Designing a nanobody against a Paenibacillaceae transcriptional regulator

A lysine stands out at this site, on a helix where a loop with accessible backbone meets a largely hydrophobic surface. It belongs to our target, a transcriptional regulator from Paenibacillaceae, of which the sequence here may be one domain. The binder is a nanobody, with three binding loops, CDR1 to CDR3, on a supporting framework.

Target sequence: MTVILKPGVLDNLRNDMKMNDQEFSEFIGVSRSQLWRAKLPAVDKRFSLGKDFIAKVLAAFPNRTFEDIFFLDKVSHVCDKEISA

Starting nanobody: QVQLVETGGGLVQPGGSLRLSCAASGFTISDNLIGWARQVPGKGLEWVSYIYLGGQIYYQDSVKGRFTISRDNAKSTVYLQMNSLKPEDTAVYYCATLYDDEYYGIARVSWGQGTQVTVSS

Numbering runs sequentially along each chain and follows no antibody scheme. All structures and binding effects here are computed estimates, and only experiments could confirm them.

At the start, the binder's CDR3 hydrogen-bonds to the backbone of target V3, L49, G50 and K51, while CDR2 rests against target A55, L58 and P62. Each round makes one swap in the binder and compares it with the baseline, the best design so far.

Round 1 is Y50→S in CDR2, and taken alone it is predicted to bind about as tightly as the baseline. The tyrosine lies against target F66, whereas the serine hydrogen-bonds to target E67. The pose shifts, and binder V109 gains a backbone hydrogen bond with target M1. New polar contacts may offset the lost aromatic packing. Y50 stays.

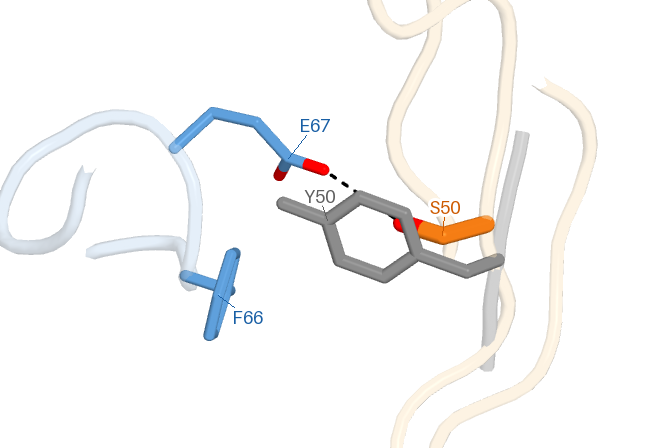
Y50→S beside target F66 and E67, with the old side chain gray, the new one orange and target residues blue. The close-ups each come from a single predicted structure, whose polar contacts are dashed; a bond that most other predictions lack is treated as absent in the text.

In round 2, introducing D100→N in CDR3 is expected to leave binding about the same. Both side chains sit against target G50 and K51 and hydrogen-bond to the K51 backbone, so the negative charge seems dispensable, even beside a lysine. Elsewhere the binder gains the backbone bond to target M1 but loses bonds to S48 and G50. The baseline keeps D100.

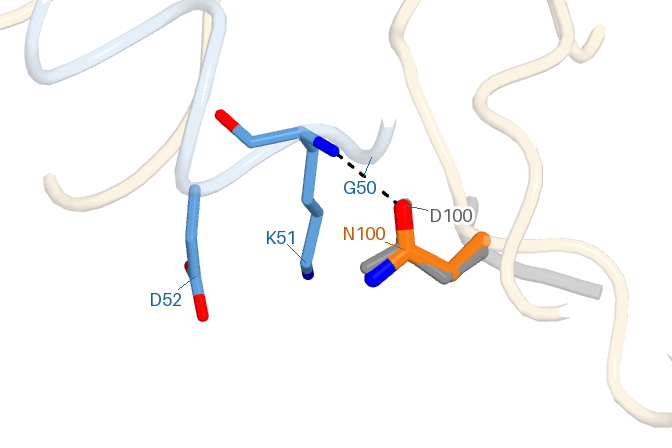
D100→N with target G50, K51 and D52.

Round 3 tries Y52→L in CDR2, and modelled binding rises sharply. The tyrosine touches target L58, while the leucine reaches both L58 and A59. The pose shifts: binder Y50 meets target L58 and binder V109 bonds to the M1 backbone, though binder W47 leaves target L72 and binder L98 leaves target K51. A compact aliphatic side chain probably lets CDR2 settle better against this hydrophobic helix face. L52 is carried forward.

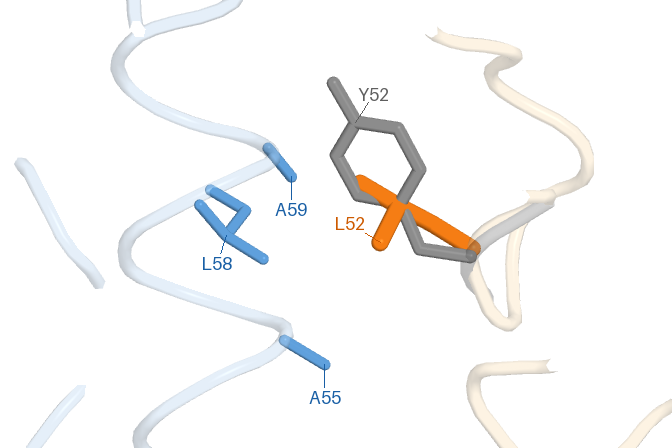
Y52→L with target A55, L58 and A59, the old binder laid onto the new pose.

Round 4, Y58→W in CDR2, is computed to be favorable. In the current pose the tyrosine rests on target T65, and so does the tryptophan, whose broader ring may cover that spot better. Binder Q56 also gains a hydrogen bond to the backbone of target A59, and CDR3 adds contacts with target S48 and K51, while binder W47 loses its packing against target E67. W58 joins the baseline.

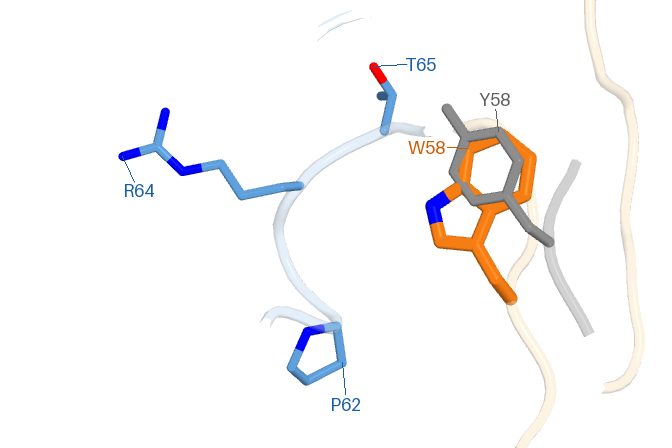
Y58→W with target P62, R64 and T65.

With L52→W in round 5, the predicted interface is far worse than the baseline's. The leucine fits against target L58 and A59, but the tryptophan variant cannot be placed reliably, so there are no new contacts to read. The likely trouble is too much bulk against the helix. L52 remains.

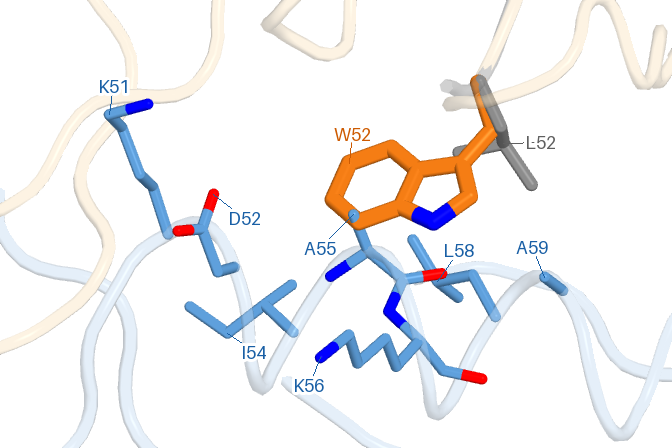
L52→W laid onto the earlier design's pose, near target residues including I54, A55, L58 and A59.

Round 6 is A107→L in CDR3, a variant predicted to bind far less tightly than the baseline. The alanine pairs its backbone with target V3 and L49 and tucks against V3, G50 and K51. With leucine, no dependable binding arrangement emerges. Backbone hydrogen bonds require the chains to lie close, and a larger side chain plausibly forces them apart. We keep A107.

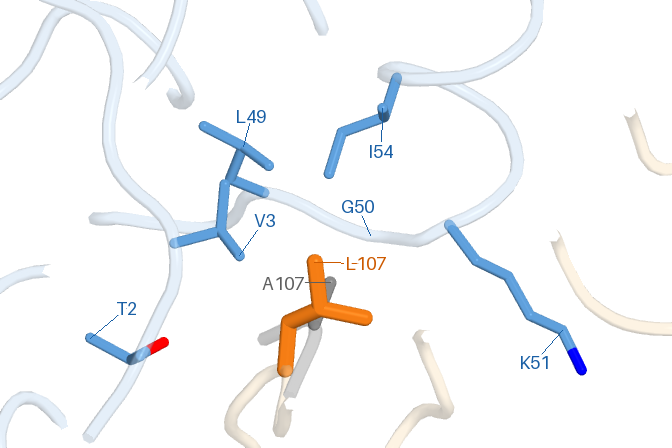
A107→L among target V3, L49, G50, K51 and I54.

In round 7, introducing D100→Y is expected to lower binding greatly. The aspartate lies against target G50 and K51 and bonds to the K51 backbone, while the tyrosine variant's position on the target is uncertain. Since asparagine is tolerated, this spot seems to suit a short polar side chain, with little room for a ring. D100 stays.

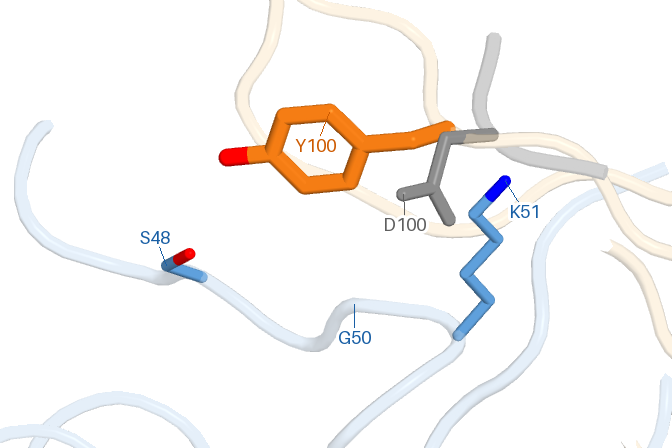
D100→Y with target S48, G50 and K51.

Round 8 tries L33→N in CDR1, and modelled binding drops steeply. In the baseline the leucine only grazes target L58, yet the asparagine variant yields no trustworthy complex. The direct contacts do not explain a loss this large. Perhaps the leucine supports the neighboring binder loops in a way a polar amide cannot. L33 is retained.

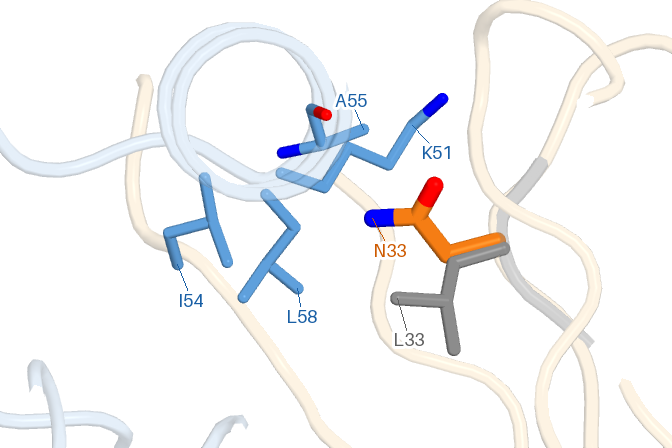
L33→N laid onto the earlier design's pose, with target K51, I54, A55 and L58.

Round 9, R108→G in CDR3, is computed to be strongly unfavorable. The arginine hydrogen-bonds to target T2, whereas the glycine merely brushes M1 and T2. The binder also loses hydrogen bonds to target A59 and S48, despite some new packing by its N32 and W47. Besides removing a side chain, glycine adds flexibility, which may loosen a segment whose backbone pairs with the target on either side. The baseline keeps R108.

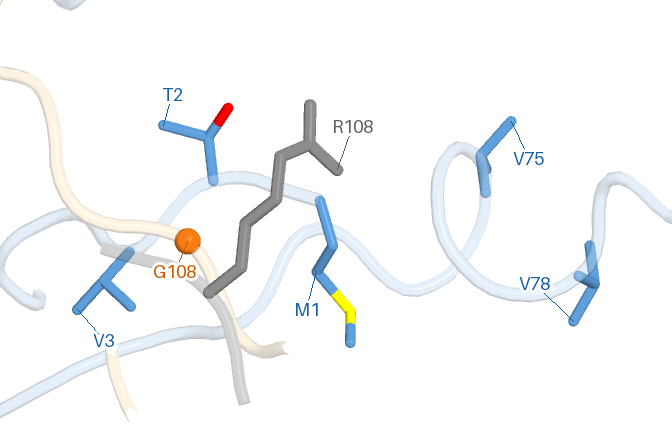
R108→G with target M1, T2, V3, V75 and V78.

With L53→P in CDR2 in round 10, the predicted interface is better than the baseline's. Both residues rest on target A55, and nothing changes elsewhere, so the contacts offer no explanation. Proline restricts the backbone, and one possibility is that it holds CDR2 in a shape suited to the helix. P53 is carried forward alongside L52 and W58.

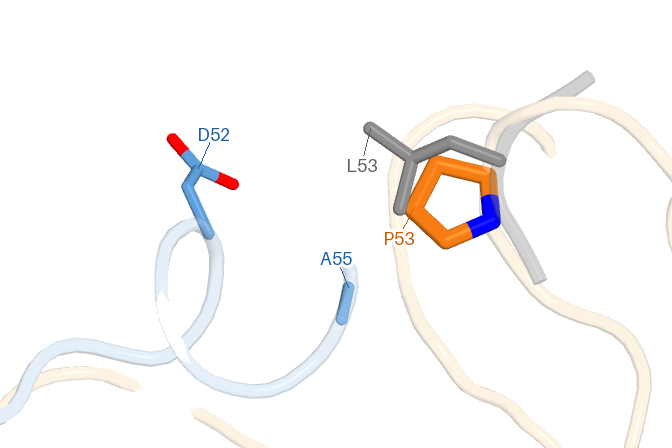
L53→P with target D52 and A55.

Round 11 is V109→W in CDR3, and on its own it is predicted to bind much less tightly than the baseline. The valine touches target L72 and makes a backbone hydrogen bond with target M1. The tryptophan variant has no reliable placement. Both side chains are hydrophobic, so size or shape is the more probable obstacle. V109 stays.

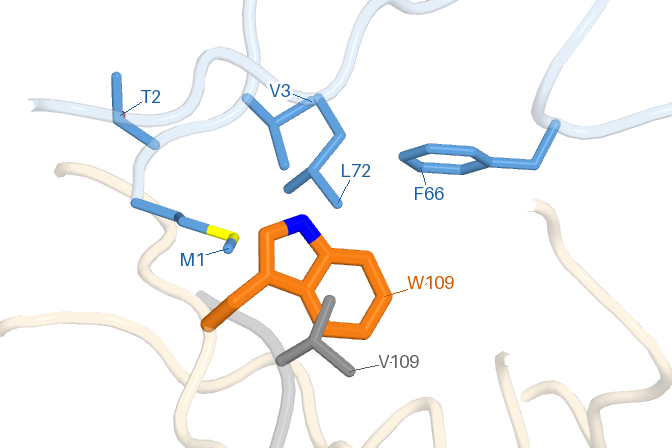
V109→W with target M1, T2, V3, F66 and L72.

In round 12, introducing Y104→L in CDR3 is expected to leave binding essentially intact. The tyrosine leans on target V78, while the leucine finds no lasting partner. Binder D31 and N32 pick up contacts with target K51, so either these compensate or the V78 contact contributes little. The baseline is unchanged.

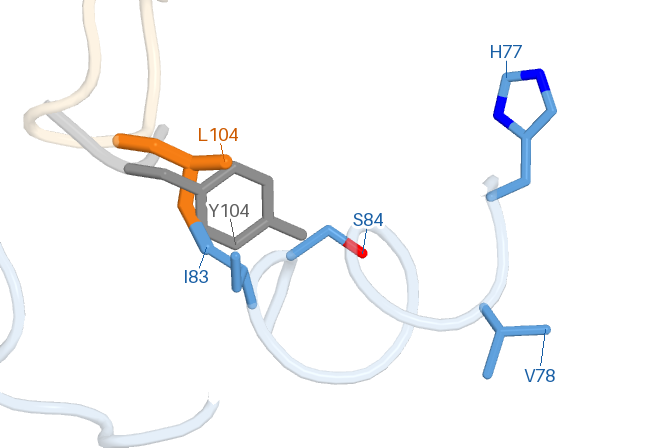
Y104→L with target H77, V78, I83 and S84.

Round 13 tries A107→W, and modelled binding falls sharply. The alanine's close fit among target V3, L49, G50 and K51 gives way to a complex too uncertain to interpret. Leucine and tryptophan fare alike here, which supports the inference that there is space for little more than a methyl group. A107 remains.

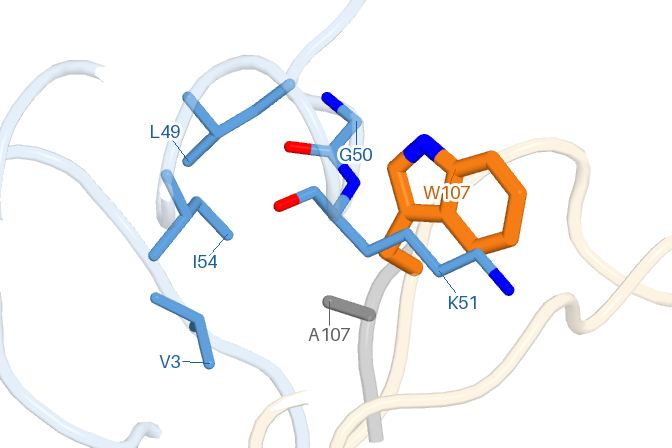
A107→W among target V3, L49, G50, K51 and I54.

Round 14, L52→Y, is computed to be strongly unfavorable. The leucine by now contacts target A55, L58 and A59, and restoring the original tyrosine, this time alongside binder P53 and W58, leaves no convincing pose. This agrees with rounds 3 and 5: the helix face appears to prefer leucine to a large aromatic ring at this position. We keep L52.

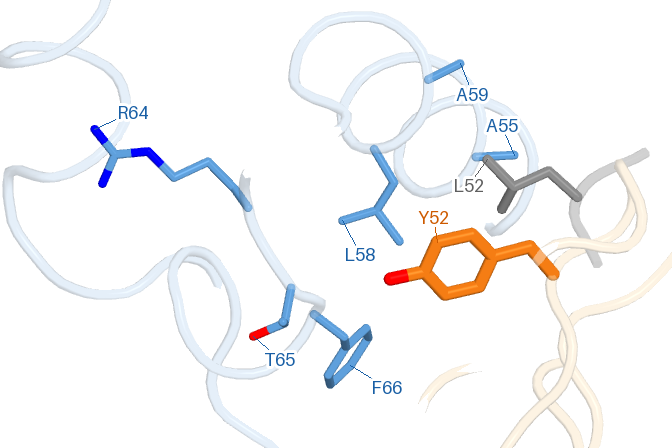
L52→Y with target A55, L58, A59, R64, T65 and F66.

With L98→G in CDR3 in round 15, the predicted interface is much worse than the baseline's. The leucine sits against target I54, and the glycine variant cannot be positioned with confidence. Removing the side chain probably leaves a gap in the hydrophobic packing, and it may also slacken the base of the loop. L98 is retained.

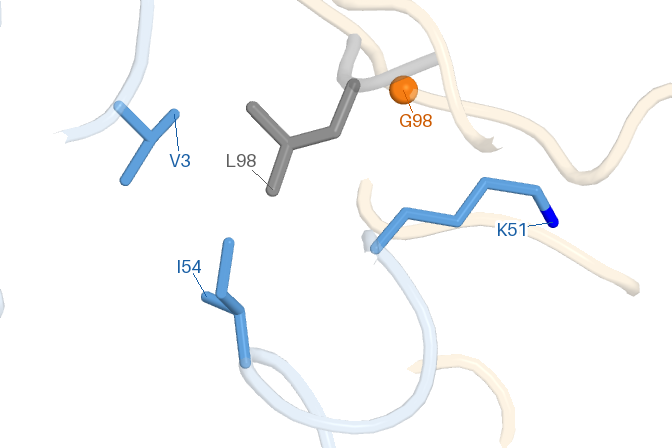
L98→G laid onto the earlier design's pose, with target V3, K51 and I54.

Round 16 is Y104→S, a variant predicted to bind about as tightly as the baseline. The serine gives up the contact with target V78 and forms no stable replacement. Binder D31 and N32 again gain contacts with target K51, while binder A107 loses one. With aromatic, aliphatic and small polar residues all comparable, this side chain looks peripheral. Y104 stays.

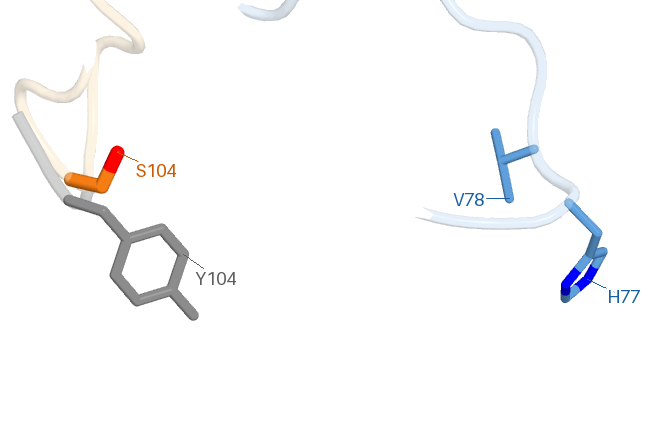
Y104→S with target H77 and V78.

In round 17, introducing N32→Q in CDR1 is expected to leave binding much as it is. The asparagine hydrogen-bonds to target K51, and the longer glutamine lies against it instead. Lysine offers both a charged tip and a hydrocarbon stem, so the two kinds of contact may be of similar value. The baseline keeps N32.

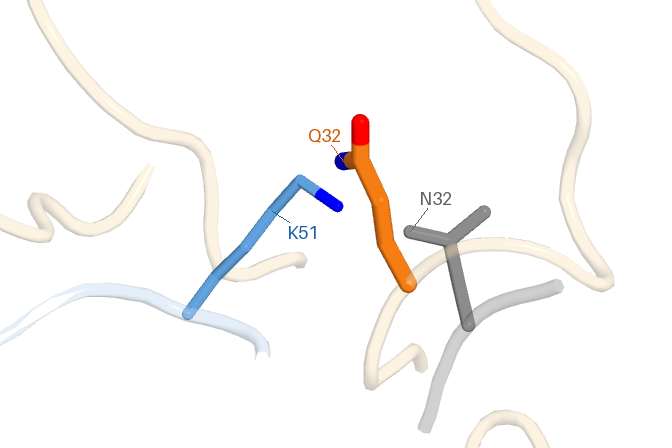
N32→Q with target K51.

The best design overall is the baseline set in round 10, Y52→L + L53→P + Y58→W. It is predicted to bind far better than the start, and its interface is modelled with confidence.

Final nanobody: QVQLVETGGGLVQPGGSLRLSCAASGFTISDNLIGWARQVPGKGLEWVSYILPGGQIWYQDSVKGRFTISRDNAKSTVYLQMNSLKPEDTAVYYCATLYDDEYYGIARVSWGQGTQVTVSS

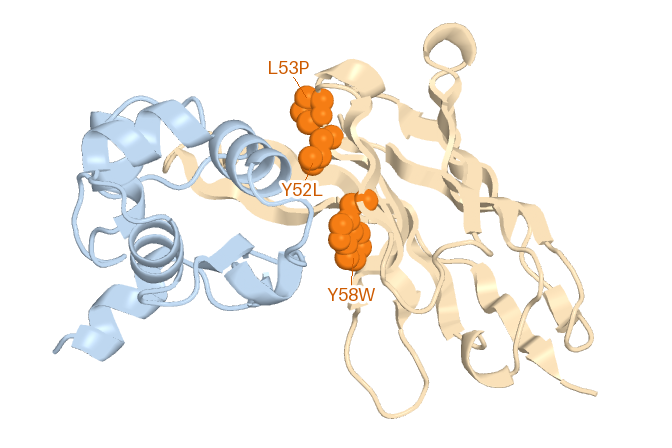
The whole final complex, with the target pale blue, the binder pale orange and side chains that differ from the start as orange spheres.

The predictions favor a binder that holds this target with both CDR2 and CDR3. In CDR2, they favor leucine at position 52 against target A55, L58 and A59, proline at 53 against target A55, and a broad tryptophan ring at 58 over target T65. In CDR3, they favor a small A107 and a compact V109, whose backbones pair with target V3, L49 and M1. Around these they favor hydrophobic L98 on target I54, a short polar aspartate or asparagine at 100 by the target K51 backbone, and arginine at 108 near the target's N terminus. Binder L33 is worth keeping despite its scant contact, while binder positions 32, 50 and 104 tolerate the alternatives tried. What the predictions advise against is large aromatics at binder positions 52, 100 and 109, added bulk at 107, glycine at 98 or 108, and asparagine at 33.